User: Which surface of the UspA domain-containing protein does this nanobody cover?

Target: MHYFAGTASVHTTAAICDYLDERATATDTVTVVAVTPPGDPTARRDAQEALNVAPVRLATVGEINTELREDDGEPAEVLLETAAAADVDELVIASVDGISNESAAVGSTAHAVLEAATLPVVVVPGPEL

Starting nanobody: ELQLVESGGGLVQAGGSLTVSCAASGRSISDISVGWSRQAPGKERELVAGINSGGGTYYADSVKGRFTISRDNAKNTLYLQMNSLKPEDTAMYYCAASSLNFFRRYSLESYDYWGQGTQVTVSG

Predicted structure:
């Protein structure tokens, strides 16, 4: 299986890894992608920190890769384009990033992915803070 | 766009040493996996060495203990130190990079960017 995950934060990556740790094995591949605006060193550093969680948390996965995409496009579109190029079996995303307002049970990126995806999508609960 | 330029190839006697370099431009190599491949006449290209952002390394069995991959992030430059060279090390050496950062497996098909190569010839 090739699992493909999108993340914006350390907490989101940890939630995704909790799901994958029960499913991905030494014969599987996990790719984790973060999308950031171009020309923002703070956002780039934060995204890299979020990505670095995955190889530490998923110690038993056979292949694990990370990718930072600097792109000013919509995160869902960038994520789906990246997934399509990688020939993946399952897309994993969080419902929301971190603490959000009480009206946002499913974030705009998750909504857009679900509307446009042509492969299985797993939505994990967003992290509690 | 990421560009890779190799240098430092040449003719060397068997048992000698040589360092090849790869200057990267257009993007930092600090957050991605980079590596070296080679292709000898009449053979398929093979991955020789790789290094990821965390300093994890890969070496082909044929070069393990003789070759050392390293990276200088400040100079955006990748190196391959080759010691105890043998005639079978004669090949075109290619620098490689990926948009991905690999942590456990390294394969040729995972690299997206390639240099033009530098020739290493081992005589004797």
């Amino acid at each position: 299986m090739h699992y493909f995950a999108g993340t914006a934060s350390v907490h989101t990556t940890a939630a995704i890894c909790d799901y994958l740790d029960e499913r991905a094995t030494a014969t599987d591949t996990v790719t984790v992608v973060a999308v950031t605006p171009p020309g923002d060193p703070t956002a780039r550093r934060d995204a890299q920190e979020a990505l670095n969680v995955a190889p530490v948390r998923l110690a038993t996965v056979g292949e694990i890769n990370t990718e930072l995409r600097e792109d000013d496009g919509e995160p869902a579109e960038v994520l789906l384009e990246t997934a399509a190029a990688a020939d993946v079996d399952e897309l994993v995303i969080a419902s929301v990033d971190g603490i959000s307002n009480e009206s946002a049970a499913v974030g705009s990126t998750a909504h857009a992915v679900l509307e446009a995806a042509t492969l299985p999508v797993v939505v994990v609960p967003g992290p509690e803070l | 766009e990421l560009q890779l330029v190799e240098s430092g190839g040449g003719l060397v006697q068997a048992g000698g040493s040589l360092t090849v370099s790869c200057a990267a431009s257009g993007r930092s190599i600090s957050d991605i996996s980079v590596g070296w491949s080679r292709q000898a006449p009449g053979k398929e290209r093979e991955l020789v060495a790789g290094i990821n952002s965390g300093g994890g390394t890969y070496y082909a069995d044929s070069v393990k203990g003789r070759f050392t991959i390293s990276r200088d992030n400040a100079k955006n430059t990748l190196y391959l130190q080759m010691n105890s060279l043998k005639p079978e090390d004669t090949a075109m050496y290619y620098c490689a990079a990926s948009s991905l950062n690999f942590f456990r497996r390294y394969s040729l098909e995972s690299y997206d960017y390639w240099g033009q190569g530098t020739q290493v010839t081992v005589s004797g």

Reply: Mainly the target strand from E63 to E67, with the preceding loop and helix residue P55. The nanobody's CDR3 pairs with that strand backbone to backbone, while D31 in CDR1 forms a salt bridge with target R44. Numbering is sequential along each chain, not an antibody scheme. All structures and binding effects here are computed, not measured.

User: Binder S99 hydrogen-bonds to target E67. Is the S99H variant expected to keep, gain or lose binding?

Reply: It is likely to gain binding, and becomes the current lead. H99 only grazes E67, so the contacts do not explain the gain.

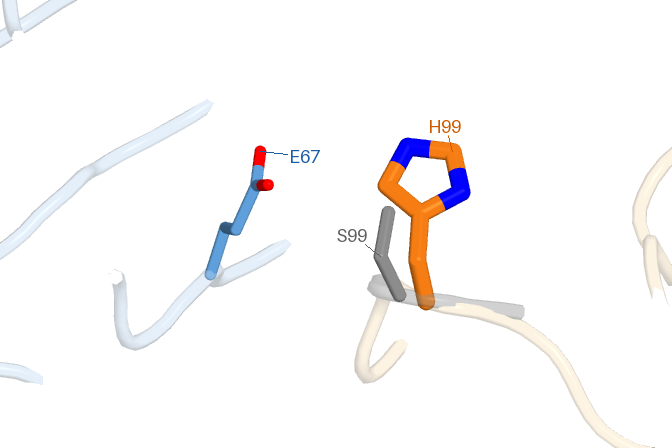
S99H beside target E67, with the old side chain gray, the new one orange and target residues blue. These views use one predicted model apiece and draw its polar contacts as dashes; some don't hold up in repeat predictions, and the text doesn't count them.

User: H99Y puts tyrosine at that light contact with target E67. In which direction does binding move?

Reply: Sharply downward, in the prediction. No reliable pose emerges; the larger ring may be hard to accommodate.

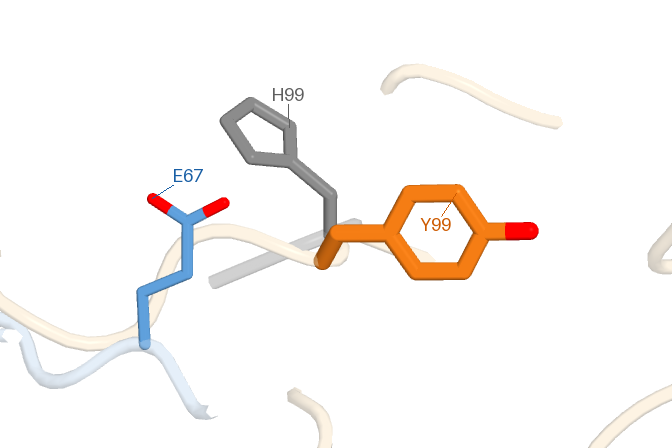
H99Y laid onto the earlier design's pose, near target E67.

User: Binder N101 shares a backbone hydrogen bond with target T66. Does N101D improve or worsen binding?

Reply: Neither; it looks neutral in the model, and N101 stays. Aspartate keeps the same bond, which probably depends little on the side chain.

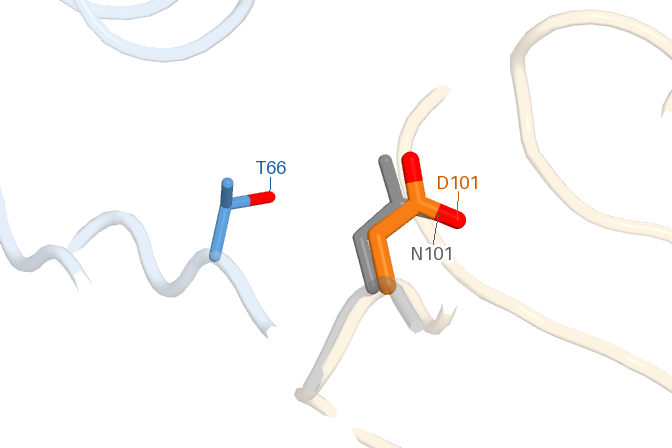
N101D with target T66.

User: Binder F103 rests against target P55, I64 and T66, with a backbone hydrogen bond to I64. Does F103H weaken or strengthen the grip?

Reply: It strengthens the predicted grip and joins S99H in the current lead. Histidine keeps those contacts, reaches target N65 and hydrogen-bonds to T66, though binder R105 loses a hydrogen bond to the backbone of target A26. A ring that both packs and hydrogen-bonds seems to suit this partly polar patch.

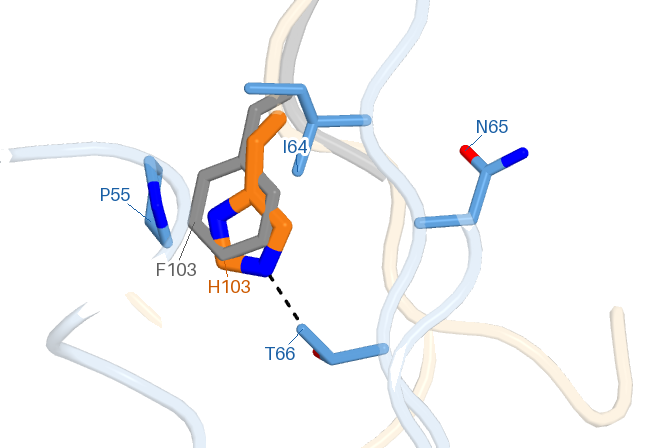
F103H among target P55, I64, N65 and T66.

User: Binder R105 lies against target E63. Should R105Q keep, gain or lose binding?

Reply: It is likely to lose binding, so R105 stays. Glutamine still meets E63, and binder R104 gains contact with target A59, but binder H103 stops packing against target T66. Losing a positive charge beside the glutamate is a plausible cause.

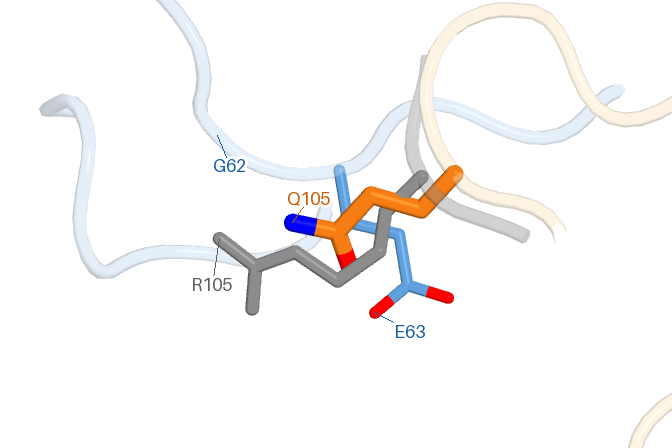
R105Q near target G62 and E63.

User: Binder H99 just brushes target E67. Which way does binding go with H99L?

Reply: Downward: modelled binding deteriorates. Leucine only skims target T66 and E67, and a hydrophobic side chain may be a poor match for these polar neighbours.

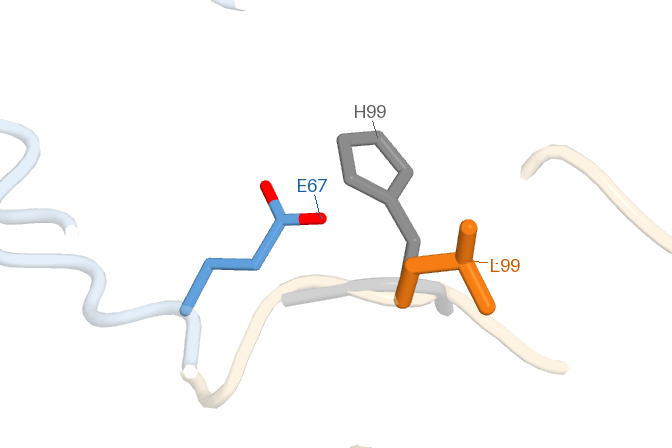
H99L beside target E67.

User: Binder L100 packs against target N65 and E67. Does L100F improve or worsen binding?

Reply: It is predicted to worsen it. Phenylalanine keeps both contacts and adds target T31, while binder F102 settles against N65. More contact is not necessarily a better fit, and the contacts alone do not explain this loss.

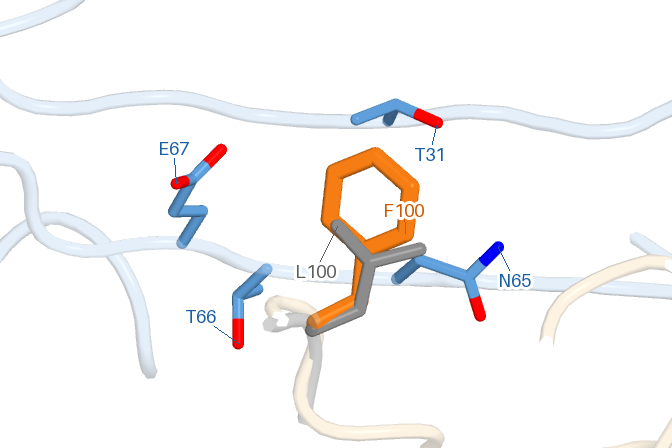
L100F with target T31, N65, T66 and E67.

User: Binder F102 makes only glancing contact with target I64 and N65. Does F102R loosen or tighten the grip?

Reply: It greatly loosens the expected grip, and the model cannot place the variant with confidence. The phenylalanine may help shape CDR3, a role its sparse target contacts would not reveal.

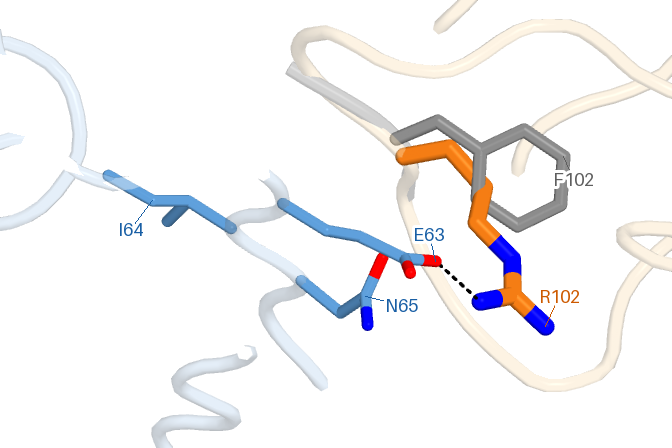
F102R near target E63, I64 and N65.

User: L100Y replaces the binder leucine lying against target N65 and E67. Is binding kept, gained or lost?

Reply: Some is likely lost, so L100 stays. Like phenylalanine, tyrosine retains both contacts and reaches target T31. The two results suggest that this spot prefers a smaller, branched side chain to a flat ring.

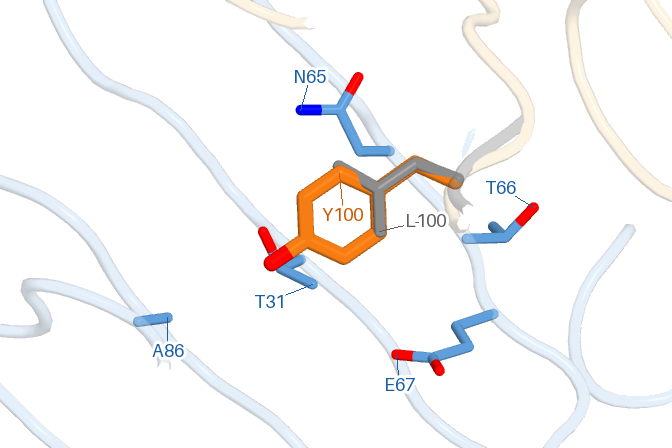
L100Y with target T31, N65, T66, E67 and A86.

User: Binder H103 contacts target P55 and I64 through T66, hydrogen-bonding to T66 and the I64 backbone. What direction does binding take with H103M?

Reply: Downward, by the prediction. Methionine loses both bonds and only grazes I64 and N65. Binder N101 picks up target E67 and a hydrogen bond to the L68 backbone, and binder F102 meets target P55, but this apparently cannot replace the ring's hold on the strand.

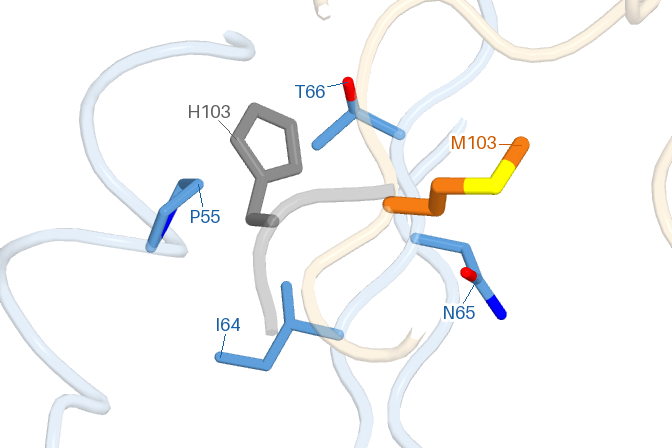
H103M among target P55, I64, N65 and T66.

User: Binder R104 hydrogen-bonds to the backbone of target P55, L58 and V61, and lies along G62, E63 and I64. Is binding better or worse with R104G?

Reply: Far worse, as modelled. Glycine retains only a faint contact with G62, although binder R105 gains a backbone bond to that residue. The likely cause is the loss of arginine's guanidinium group, which can donate hydrogen bonds to several backbone carbonyls where the helix ends.

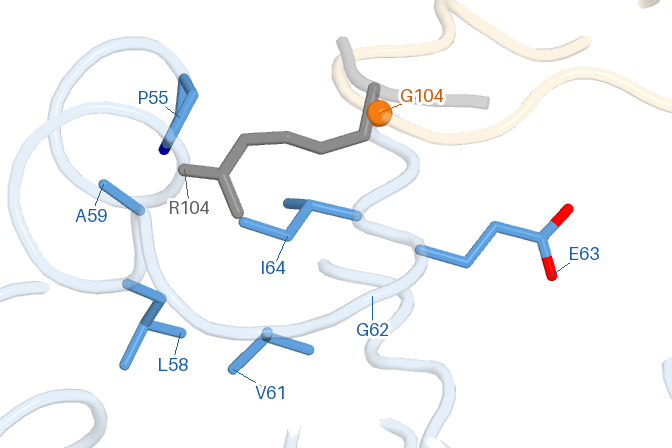
R104G with target P55, L58, A59 and V61 through I64.

User: H99K changes the binder histidine that skims target E67. Would it keep, gain or lose binding?

Reply: It is likely to keep it, with no advantage over H99. Lysine touches target T66 and E67 only lightly and forms no salt bridge, which may be why the charge adds nothing.

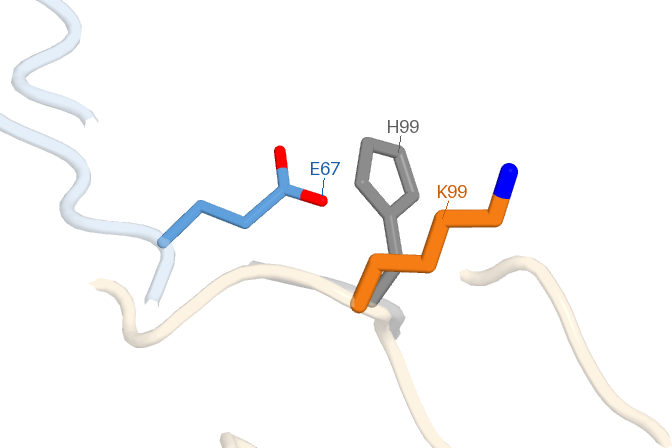
H99K beside target E67.

User: For H99R, at the same marginal contact with target E67, what is the direction of any change?

Reply: No real change is predicted, and the current lead keeps H99. Arginine also barely reaches E67; merely being near an acidic residue seems insufficient.

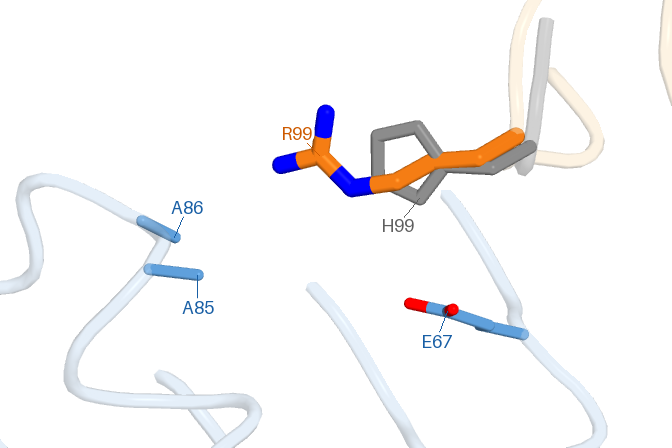
H99R near target E67, A85 and A86.

User: Binder S110 hardly reaches target E63. Does S110K improve or worsen binding?

Reply: It improves computed binding, and the mutation joins the current lead. Lysine packs against E63, forms a salt bridge with it and hydrogen-bonds to target N65. Its length probably carries a positive charge across a gap that serine cannot span.

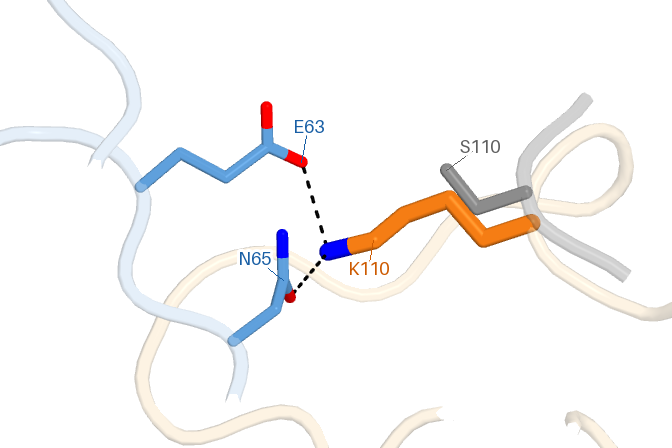
S110K with target E63 and N65.

User: Binder R104 still bonds to the backbone of target P55, L58 and V61 and rests along G62 through I64. Does R104L weaken or strengthen the grip?

Reply: It is expected to weaken it severely, so R104 stays. There is no dependable pose to inspect. Leucine offers bulk but no side-chain hydrogen bonds, so together with glycine it suggests that arginine's reach and polar tip are what matter.

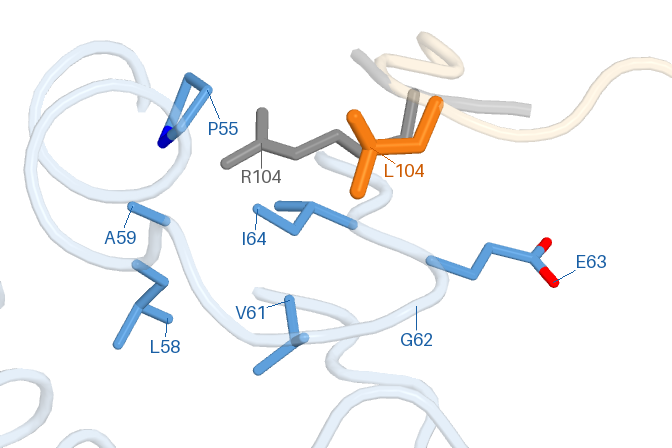
R104L with target P55, L58, A59 and V61 through I64.

User: Which design comes out best overall?

Reply: The one carrying S99H, F103H and S110K. Its predicted binding is far better than the starting nanobody's, with moderate confidence in the modelled interface.

Final nanobody: ELQLVESGGGLVQAGGSLTVSCAASGRSISDISVGWSRQAPGKERELVAGINSGGGTYYADSVKGRFTISRDNAKNTLYLQMNSLKPEDTAMYYCAASHLNFHRRYSLEKYDYWGQGTQVTVSG

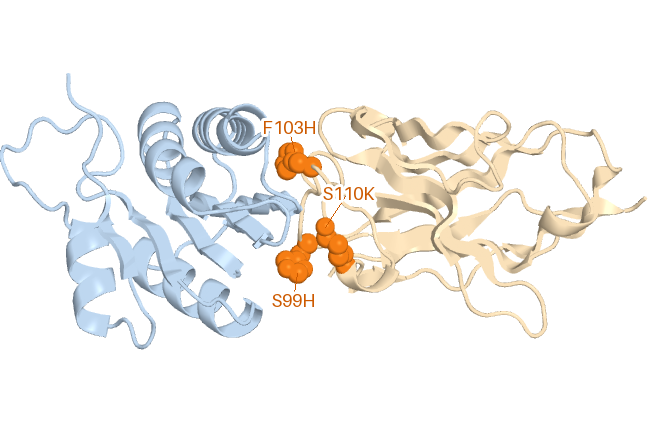
The whole final complex, with the target pale blue, the binder pale orange and side chains that differ from the start as orange spheres.

User: What does this target want from a binder?

Reply: The predictions favor a CDR3 that pairs with the target strand, through backbone bonds from binder positions 101 and 103 to target T66 and I64. Asparagine or aspartate serves at 101, while histidine does best at 103, combining a ring with a hydrogen bond to T66. Binder R104 appears to be the anchor, holding the target backbone where helix turns into loop.

They also favor positive charge where it can reach a partner: in the final design, binder R105 and K110 both form salt bridges with target E63. Outside CDR3, binder D31 keeps its pairing with target R44. Binder position 99 accepts histidine, lysine or arginine about equally, and 100 prefers leucine.

On the binder, the predictions argue against tyrosine or leucine at 99, phenylalanine or tyrosine at 100, methionine at 103 and glutamine at 105. They strongly disfavor giving up R104, or trading F102 for arginine, however little that phenylalanine touches the target.